# Side-chain replacements in a nanobody against a Planctomycetaceae protein

The target is a Planctomycetaceae protein annotated as "Signal peptide prediction", and the sequence shown may be one domain of it.

Target sequence: MIIQILKWIWVSPWSLVGLVIGLISCSTGGSGRRVDHTLEFQGGLACWLLERTPIGAIAITVGHVILARNQAALDFTRNHERVHVKQYEKWGPLFVPAYFLLSGIVWMRGGKAYRDNPFEVEAFAIDDPHNHRPIV

Starting nanobody (VHH) sequence: QVQLQESGGGLVQAGGSLRLSCVASGRTSSLSYTVWFRQAPGKERKFVAAITDFFPTYAESVKGRFTISRDNAKNTVHLQMNSLKPEDTAVYYCHSRDYKDDDDYWGKGTQVTVSS

In silico complex, binder last:
């Protein structure tokens, strides 16, 4: 209990940003729930924002908060997004700056800013939602 | 065209060590990262360790025991496995991705068996 509160404080402001977006999602037609030490929200504002991402994201992690377009997207991506929660817990407030810096370096070197980002490499290696089908 | 070949597997007693190698051949200049997976009989393939241009990452079950490293001059990635346990018994696969062609490459695997 106390350790989890300290993790939330350490990862703020990102966990607070995620919470604010999630609460607004509940007020705009979505819903939310707590799963272990994370909060999950779907629909409403979260859906609207995710539809406007350049990568066509169906879910995203903001601190200890997972935001998804709908419940199916949330269920499909949960384990992948939980890897990002642990990354936030390790890096604290520096995670988001580090993520974008490393994506920028990858892009300048000719790689894919999202797919070759080391944080995404780890998340996909642990749980790739597309691995729900046979690899052929 | 890239080919990956694992080596260094074998039989070892618990507490022992093995060093796996993943050698890449062919057009290797555009490989972005290398990941080690393992698959025990009847179980799903599981992440073990990854190395990118920036830093290594490890599964919780192997942290402190396994070390991944890269030798770019030889196009080889190593997995040093220390303090081996019977639970580490599996076929170990290396995986890499070519960022220019967006292709995935897998090795054929190397068997690691840890006896108690």
């Amino acid at each position: 209990m106390i350790i989890q509160i300290l993790k939330w404080i350490w990862v703020s402001p990102w966990s607070l940003v995620g919470l604010v977006i999630g609460l607004i999602s509940c007020s705009t037609g979505g819903s939310g729930r707590r799963v272990d030490h994370t909060l999950e929200f779907q629909g409403g504002l979260a859906c609207w924002l995710l539809e406007r991402t350049p990568i066509g994201a169906i879910a995203i992690t903001v601190g200890h908060v997972i935001l998804a377009r709908n419940q199916a997207a949330l269920d499909f991506t949960r384990n992948h997004e939980r890897v990002h929660v642990k990354q936030y817990e390790k890096w604290g407030p520096l995670f988001v700056p580090a993520y974008f810096l490393l994506s920028g370096i990858v892009w300048m070197r000719g790689g894919k800013a999202y797919r070759d980002n080391p944080f995404e490499v780890e998340a996909f290696a642990i749980d790739d939602p597309h691995n729900h089908r046979p690899i052929v | 065209q890239v080919q990956l070949q694992e080596s260094g597997g074998g039989l070892v007693q618990a507490g022992g060590s093995l060093r796996l190698s993943c050698v890449a051949s062919g057009r290797t200049s555009s490989l972005s990262y290398t990941v080690w997976f393992r698959q025990a009989p009847g179980k799903e393939r599981k992440f073990v360790a990854a190395i990118t241009d920036f830093f290594p990452t490890y599964a919780e079950s192997v942290k402190g025991r396994f070390t991944i490293s890269r030798d770019n001059a030889k196009n080889t990635v190593h997995l040093q496995m220390n303090s081996l346990k019977p639970e580490d018994t599996a076929v170990y696969y290396c995986h890499s991705r070519d960022y220019k062609d967006d292709d995935d490459y897998w090795g054929k695997g190397t068997q690691v068996t840890v006896s108690s």

Residues are numbered sequentially along each chain, without an antibody numbering scheme. All structures and effects on binding described here are computed, and none is measured.

The site combines a largely hydrophobic helical surface with a loop running from Gly110 to Asp116. In the starting model, the nanobody's CDR2 covers target residues including Leu102, Val106 and Pro118, while its framework residues Phe37 and Phe47 rest against the target's Ala125. CDR1 and CDR3 meet the loop. Each trial is compared with the current lead, the best design so far, which is initially the starting nanobody.

## The helical surface and its adjoining loop

Trial 1 changes the nanobody's Phe54 to Ser and Tyr99 to Asn. Phe54 lies against the target's Leu102, Ile105, Val106 and Pro118, and Tyr99 covers its Gly110 and Gly111. Predicted affinity is far lower, and the variant has no reliable placement on the target. Small polar side chains would leave much of this surface uncovered, although the loss cannot be assigned to either replacement alone.

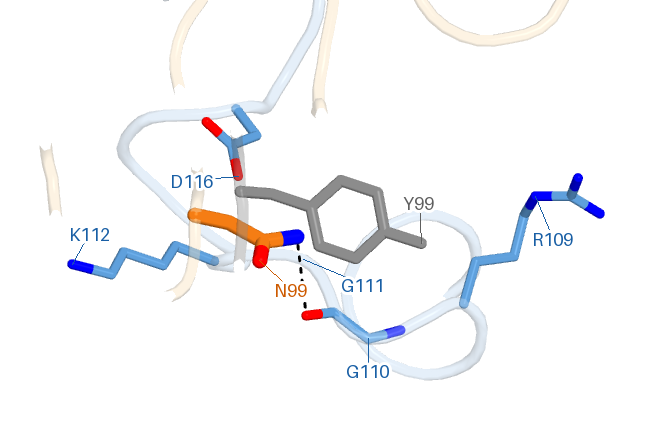
Tyr99 to Asn near the target's Gly110 and Gly111, with the old side chain in gray, the new one in orange and target residues in blue. Throughout, dashed lines are the polar contacts of just the one model drawn; the text follows the consensus of the predictions, so the two can differ.

Trial 2 combines Thr57 to Tyr with Arg97 to Phe. Thr57, in CDR2, touches the target's Glu122, and Arg97, in CDR3, forms a salt bridge with its Asp116. The pair is predicted to weaken binding greatly, and no dependable complex emerges. Phenylalanine cannot pair with a carboxylate, and tyrosine may be too bulky for the space threonine occupies.

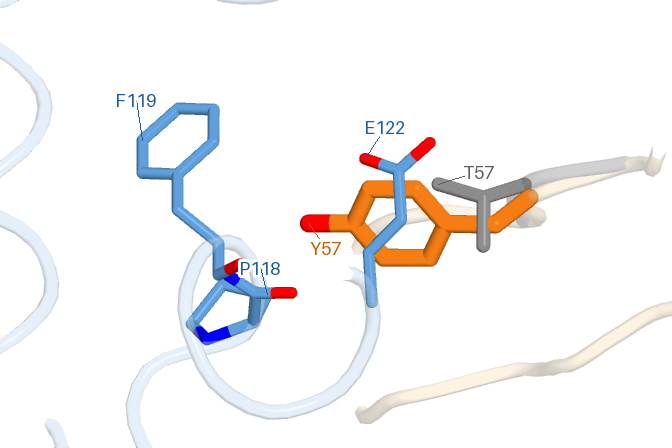
Thr57 to Tyr, with the variant superposed on the earlier design's pose, beside the target's Pro118, Phe119 and Glu122.

Trial 3 makes the replacements Ser32 to Ile and Tyr99 to Ser. Ser32, in CDR1, hydrogen-bonds to the target's Asp116, while Tyr99 lies over the target's glycine pair. Predicted affinity is essentially unchanged, so the starting design remains the current lead. Ile32 rests against Asp116, and Ser99 only grazes the loop. Neither the hydrogen bond nor the aromatic ring appears essential, though a gain at one position could mask a loss at the other.

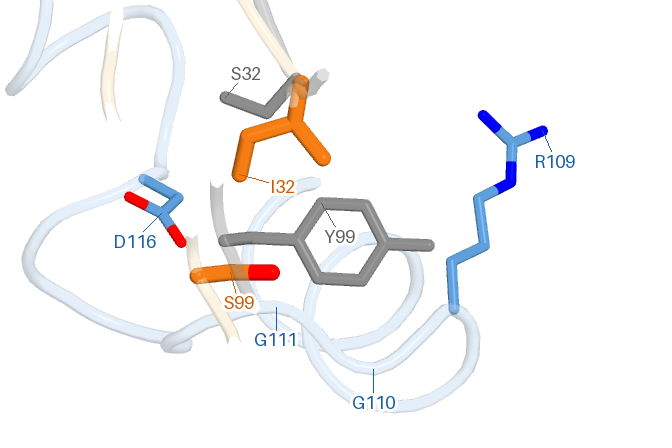
Tyr99 to Ser and Ser32 to Ile beside the target's Arg109, Gly110, Gly111 and Asp116.

In trial 4, the replacements are Thr52 to Asn and Lys100 to Tyr. Thr52 sits against the target's Pro118 and Val121, whereas Lys100 has no persistent partner. The combination is expected to reduce affinity sharply, leaving the binding position uncertain. Asparagine lacks threonine's methyl group and may suit these nonpolar neighbours poorly, but an effect of Tyr100 on the shape of CDR3 is also possible.

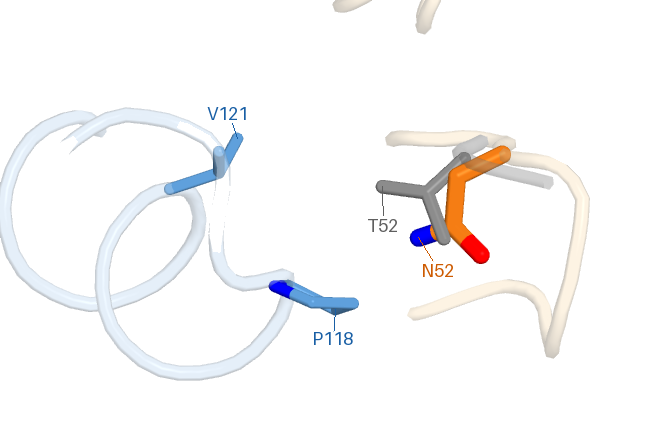
Thr52 to Asn next to the target's Pro118 and Val121.

Trial 5 introduces Asp53 to Thr, Thr57 to Pro and Arg97 to Lys. Asp53 and Arg97 form salt bridges with the target's Arg109 and Asp116, respectively, and Thr57 touches its Glu122. Binding is predicted to be much weaker, with no trustworthy model of the complex. Threonine removes a charge, proline constrains the backbone, and lysine keeps the charge of arginine without its hydrogen-bonding geometry. Any of these could contribute.

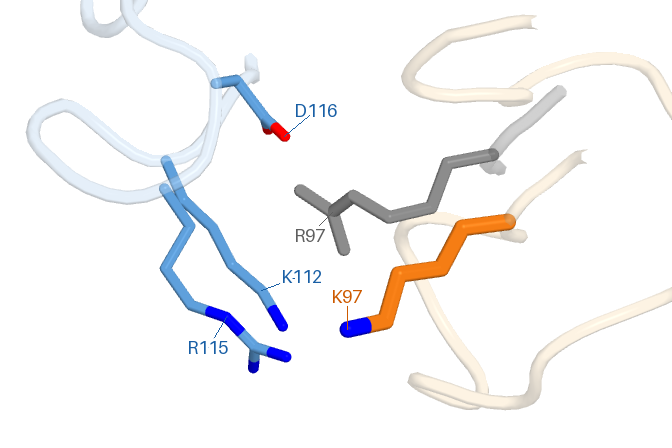
Arg97 to Lys near the target's Lys112, Arg115 and Asp116.

## Around the target's Arg109 and Val121

Trial 6 makes a single replacement, Asp53 to Leu, at the nanobody residue that pairs with the target's Arg109. Predicted affinity is lower, and the current lead stays. Leu53 still touches Arg109 but cannot form a salt bridge. In this sequence background, the nonpolar contact apparently does not make up for the lost charge pair.

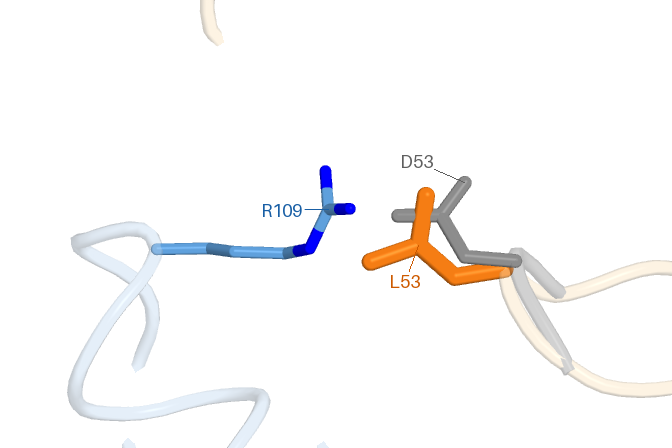
Asp53 to Leu beside the target's Arg109.

Trial 7 joins Tyr33 to Lys with Asp53 to Val. Tyr33, in CDR1, leans on the target's Val121, and Asp53 pairs with its Arg109. These replacements are expected to reduce affinity severely, and the model cannot place the nanobody with confidence. Adding a positive charge while removing a negative one may be unfavorable near the target's Arg109 and Arg115. Lysine is also a poor chemical match for Val121.

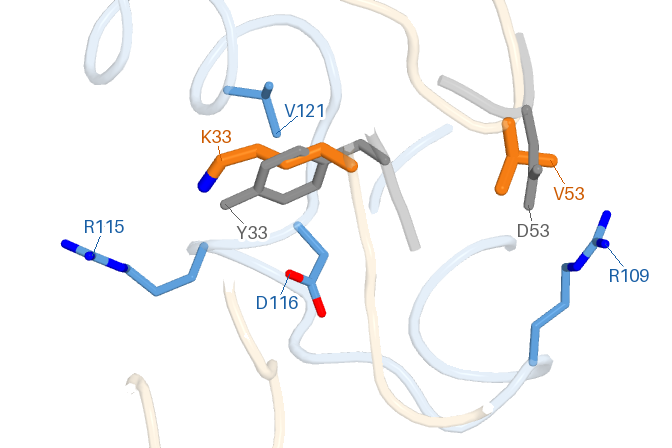
Tyr33 to Lys and Asp53 to Val among the target's Arg109, Arg115, Asp116 and Val121.

Trial 8 comprises Ser32 to Ile, Phe54 to Arg and Tyr99 to His. The original residues contact, in turn, the target's Asp116, its hydrophobic patch around Val106, and its glycine pair. Predicted affinity falls steeply, and no reliable complex is obtained. Because Ile32 is tolerated in trial 3, the other replacements are likelier causes. Arg54 in particular would bring a charge onto a hydrophobic surface near the target's Arg109.

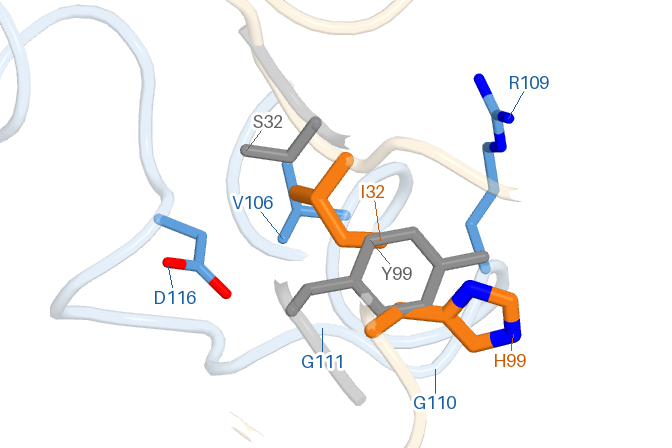
Tyr99 to His and Ser32 to Ile, shown with the target's Val106, Arg109, Gly110, Gly111 and Asp116.

Trial 9 comprises Ser32 to Ile, Tyr33 to Ser and Tyr99 to Ala. The original residues contact the target's Asp116, Val121 and glycine pair, respectively. The set is predicted to strengthen binding, and all three replacements enter the current lead. Ile32 lies against Asp116, Ser33 keeps the contact with Val121, and Ala99 merely brushes the loop. Removing two large rings may let the nanobody settle more comfortably. The comparison with trial 3 points to Ser33, to alanine in place of serine at position 99, or to both, without separating them.

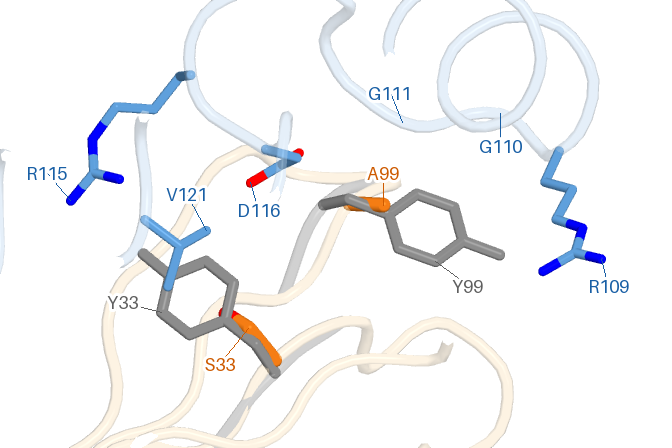
Tyr99 to Ala and Tyr33 to Ser, with target residues including Gly110, Gly111, Asp116 and Val121.

## From the target's Arg115 to Glu122

Trial 10 changes Phe54 to Tyr and Phe55 to Asp. Phe54 covers the target's patch around Val106, and Phe55 nestles among its Trp91, Leu102, Pro118 and Phe119. Predicted affinity is far below that of the current lead, and the orientation of the nanobody is unresolved. Burying a carboxylate among these hydrophobic residues is the most plausible cause, though the added hydroxyl at position 54 is not tested separately.

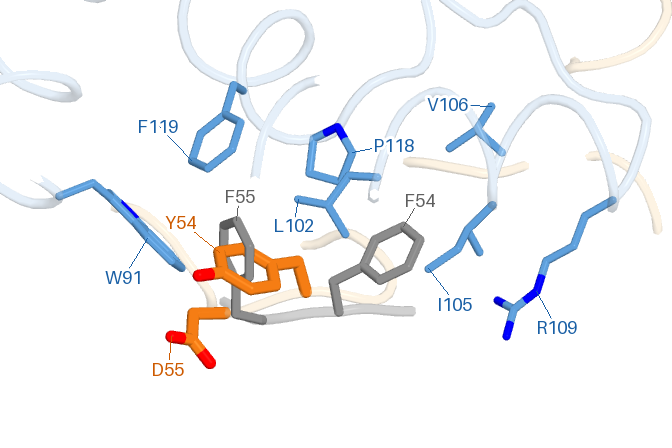
Phe54 to Tyr and Phe55 to Asp against the target surface that includes Trp91, Leu102, Val106, Pro118 and Phe119.

Trial 11 changes only Arg97 to Pro. In the current lead, Arg97 forms a salt bridge with the target's Asp116 and lies against its Arg115, despite their like charges. The replacement is predicted to weaken binding greatly. Pro97 makes no lasting contact, the nanobody shifts, and its Asp102 separates from the target's Lys112. Arginine probably anchors CDR3 here, although proline may also distort the loop, so the cost need not come from the salt bridge alone.

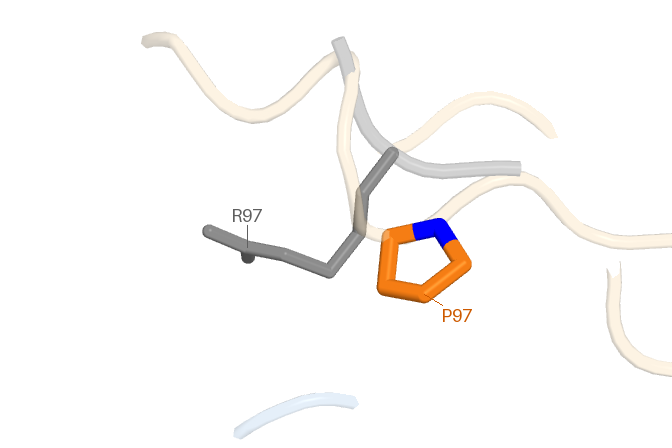
Arg97 to Pro, with the old binder superposed on the new pose and no target residue near enough to be drawn.

Trial 12 tests Thr52 to Asp, where threonine touches the target's Pro118 and Val121. This is expected to reduce affinity. Asp52 retains only Pro118, and the nanobody moves so that its Ser33 also loses Val121. Together with the asparagine in trial 4, this suggests that a strongly polar group fits this nonpolar spot less well than threonine does.

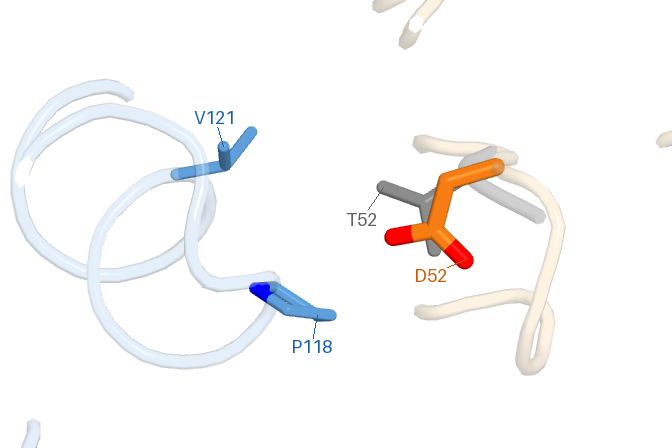
Thr52 to Asp next to the target's Pro118 and Val121.

Trial 13 tests Thr57 to Lys, where threonine touches the target's Glu122. The variant has lower predicted affinity and is not carried forward. Lys57 does form a salt bridge with Glu122, and the nanobody's Phe37 and Arg45 gain contacts around the target's Pro129 and His130. However, the lysine also approaches the target's Lys90. That repulsion, along with the cost of immobilizing a long charged side chain, may outweigh the gains.

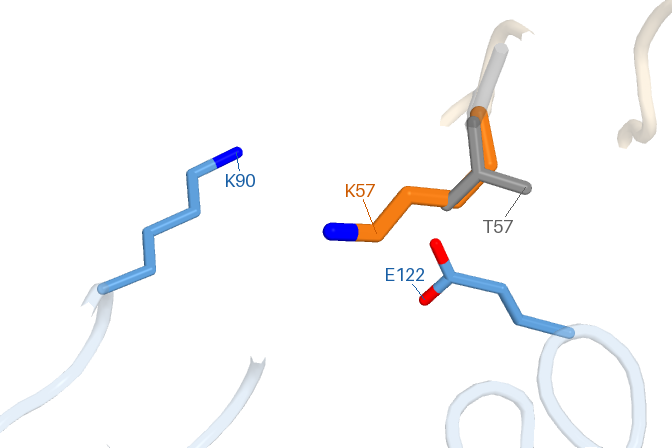
Thr57 to Lys with the target's Lys90 and Glu122.

## The CDR loops and their flanks

Trial 14 applies Asp53 to Leu to the current lead, in which Asp53 still pairs with the target's Arg109. Here the replacement is expected to enhance affinity, and it is kept. Leu53 reaches Val106 as well as Arg109. The nanobody's Ile32 gains the target's Gly111 and its Phe47 gains Glu122, while its Lys63 nears the like-charged Lys90. Meanwhile, the nanobody's Phe54 withdraws from Leu102, Ile105 and Val106.

The same replacement lowers predicted affinity in trial 6, and the two backgrounds differ only at positions 32, 33 and 99. Those changes may permit a fit in which leucine takes over some hydrophobic coverage from Phe54, repaying the lost salt bridge.

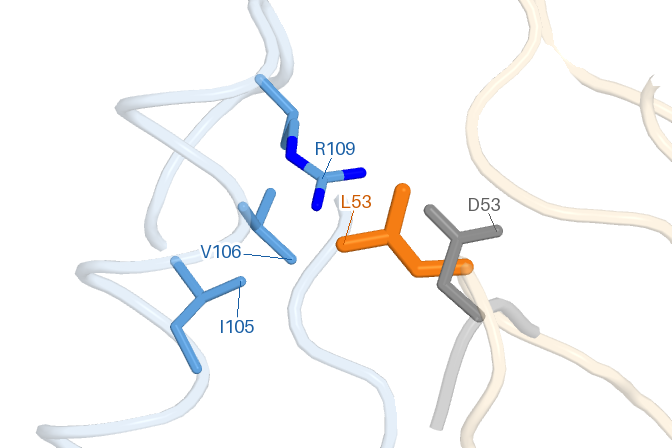
Asp53 to Leu beside the target's Ile105, Val106 and Arg109.

Trial 15 pairs Ile32 to Pro with Phe55 to Tyr. Ile32 touches the target's Gly111 and Asp116, and Phe55 its Leu102 and Pro118. Predicted affinity is much lower. Pro32 keeps only Asp116, and Tyr55 only Pro118. The nanobody's Leu53 leaves Val106 and its Phe47 leaves Glu122, although Phe54 regains Leu102 and Ile105 and Thr52 regains Val121. A hydroxyl in a hydrophobic recess or a stiffened CDR1 could each disturb the fit.

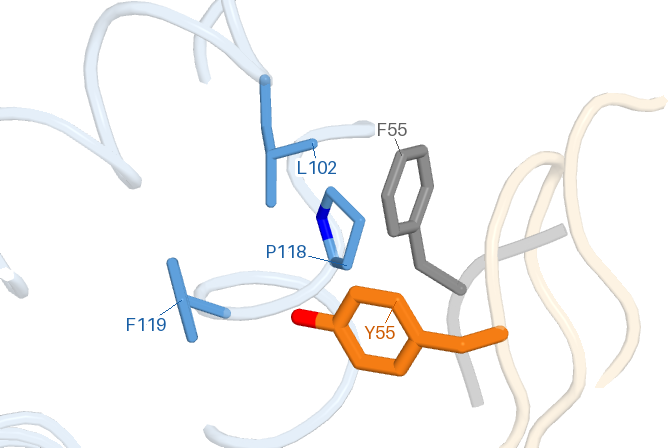
Phe55 to Tyr among the target's Leu102, Pro118 and Phe119.

Trial 16 changes Asp101 to Thr and Asp104 to His, at CDR3 positions with no persistent target contact. The pair is predicted to strengthen binding and joins the current lead. His104 meets the target's Asn131, Thr101 still has no steady partner, and the framework residues Phe37 and Arg45 reach the target's Pro129. The interface thus extends along the target's C-terminal loop. Removing negative charge from an acidic CDR3 may also help, so the gain cannot be credited to histidine alone.

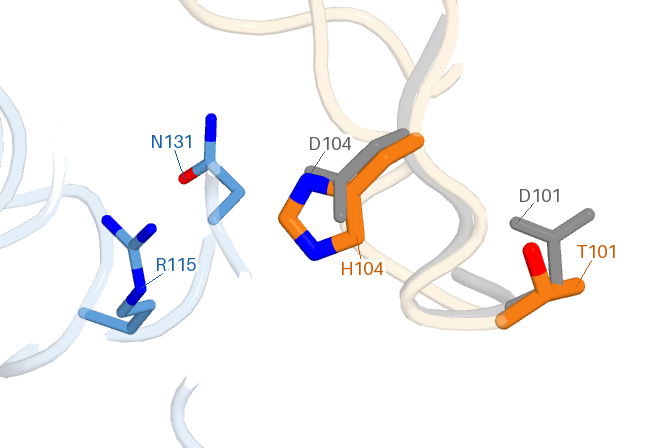
Asp104 to His and Asp101 to Thr, shown with the target's Arg115 and Asn131.

Trial 17 changes Ser33 to Gly and Leu53 to Ile. Ser33 touches the target's Val121, and Leu53 its Val106 and Arg109. The combination is expected to reduce affinity greatly, and the model offers no reliable binding position. Glycine removes a contacting side chain and loosens the backbone. Isoleucine branches closer to the backbone than leucine and may not fit the same way, despite similar hydrophobicity.

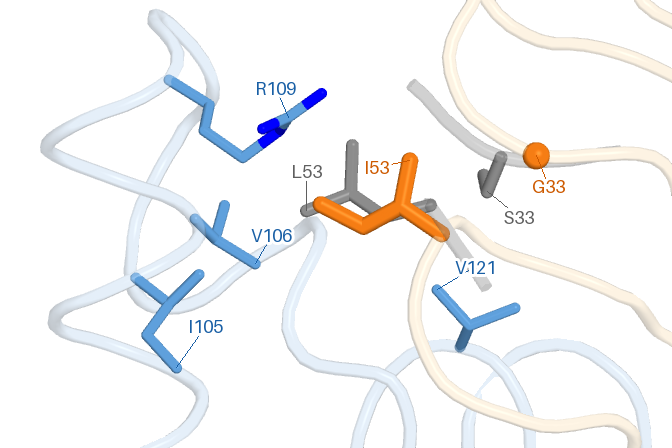
Leu53 to Ile and Ser33 to Gly near the target's Ile105, Val106, Arg109 and Val121.

## The complete interface

The best design is that of trial 16. It carries Ser32 to Ile, Tyr33 to Ser, Asp53 to Leu, Tyr99 to Ala, Asp101 to Thr and Asp104 to His. Its interface is modelled with confidence, and its predicted affinity is far higher than that of the starting nanobody.

Final nanobody sequence: QVQLQESGGGLVQAGGSLRLSCVASGRTSSLISTVWFRQAPGKERKFVAAITLFFPTYAESVKGRFTISRDNAKNTVHLQMNSLKPEDTAVYYCHSRDAKTDDHYWGKGTQVTVSS

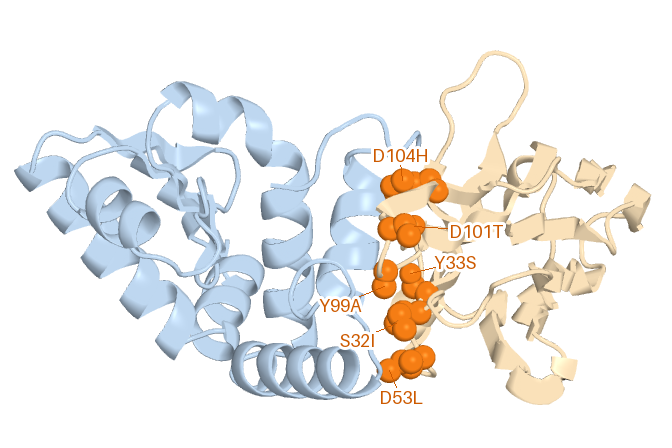
The final complex, with the target in pale blue, the nanobody in pale orange and side chains that differ from the start as orange spheres.

The predictions favor hydrophobic coverage of the target's helices. The nanobody's Phe55 sits among Trp91, Leu102, Pro118 and Phe119, while its Phe37 and Phe47 cover Ala125 and nearby residues. Threonine is the preferred residue among those tried at position 52, against Pro118, and at position 57, against Glu122. Leucine at position 53 suits Val106 and Arg109, but is favored only in the background containing Ile32, Ser33 and Ala99.

At the target's loops, the predictions favor Arg97 paired with Asp116, Ile32 beside Gly111, and a small residue at position 99. Small Ser33 suffices against Val121. The C-terminal loop offers further surface: the nanobody's His95 hydrogen-bonds to Asn131, His104 rests against the same residue, and Arg45 and Trp106 meet His130.

The models argue against aspartate at position 52, lysine at position 57 and proline at position 97, each tested alone. Polar or charged replacements of Phe54 and Phe55 also appear risky, though they occur only in combinations and Phe54 has no steady contact in the final model. Throughout, a side chain's fit with its neighbours appears to matter more than whether it can form a salt bridge.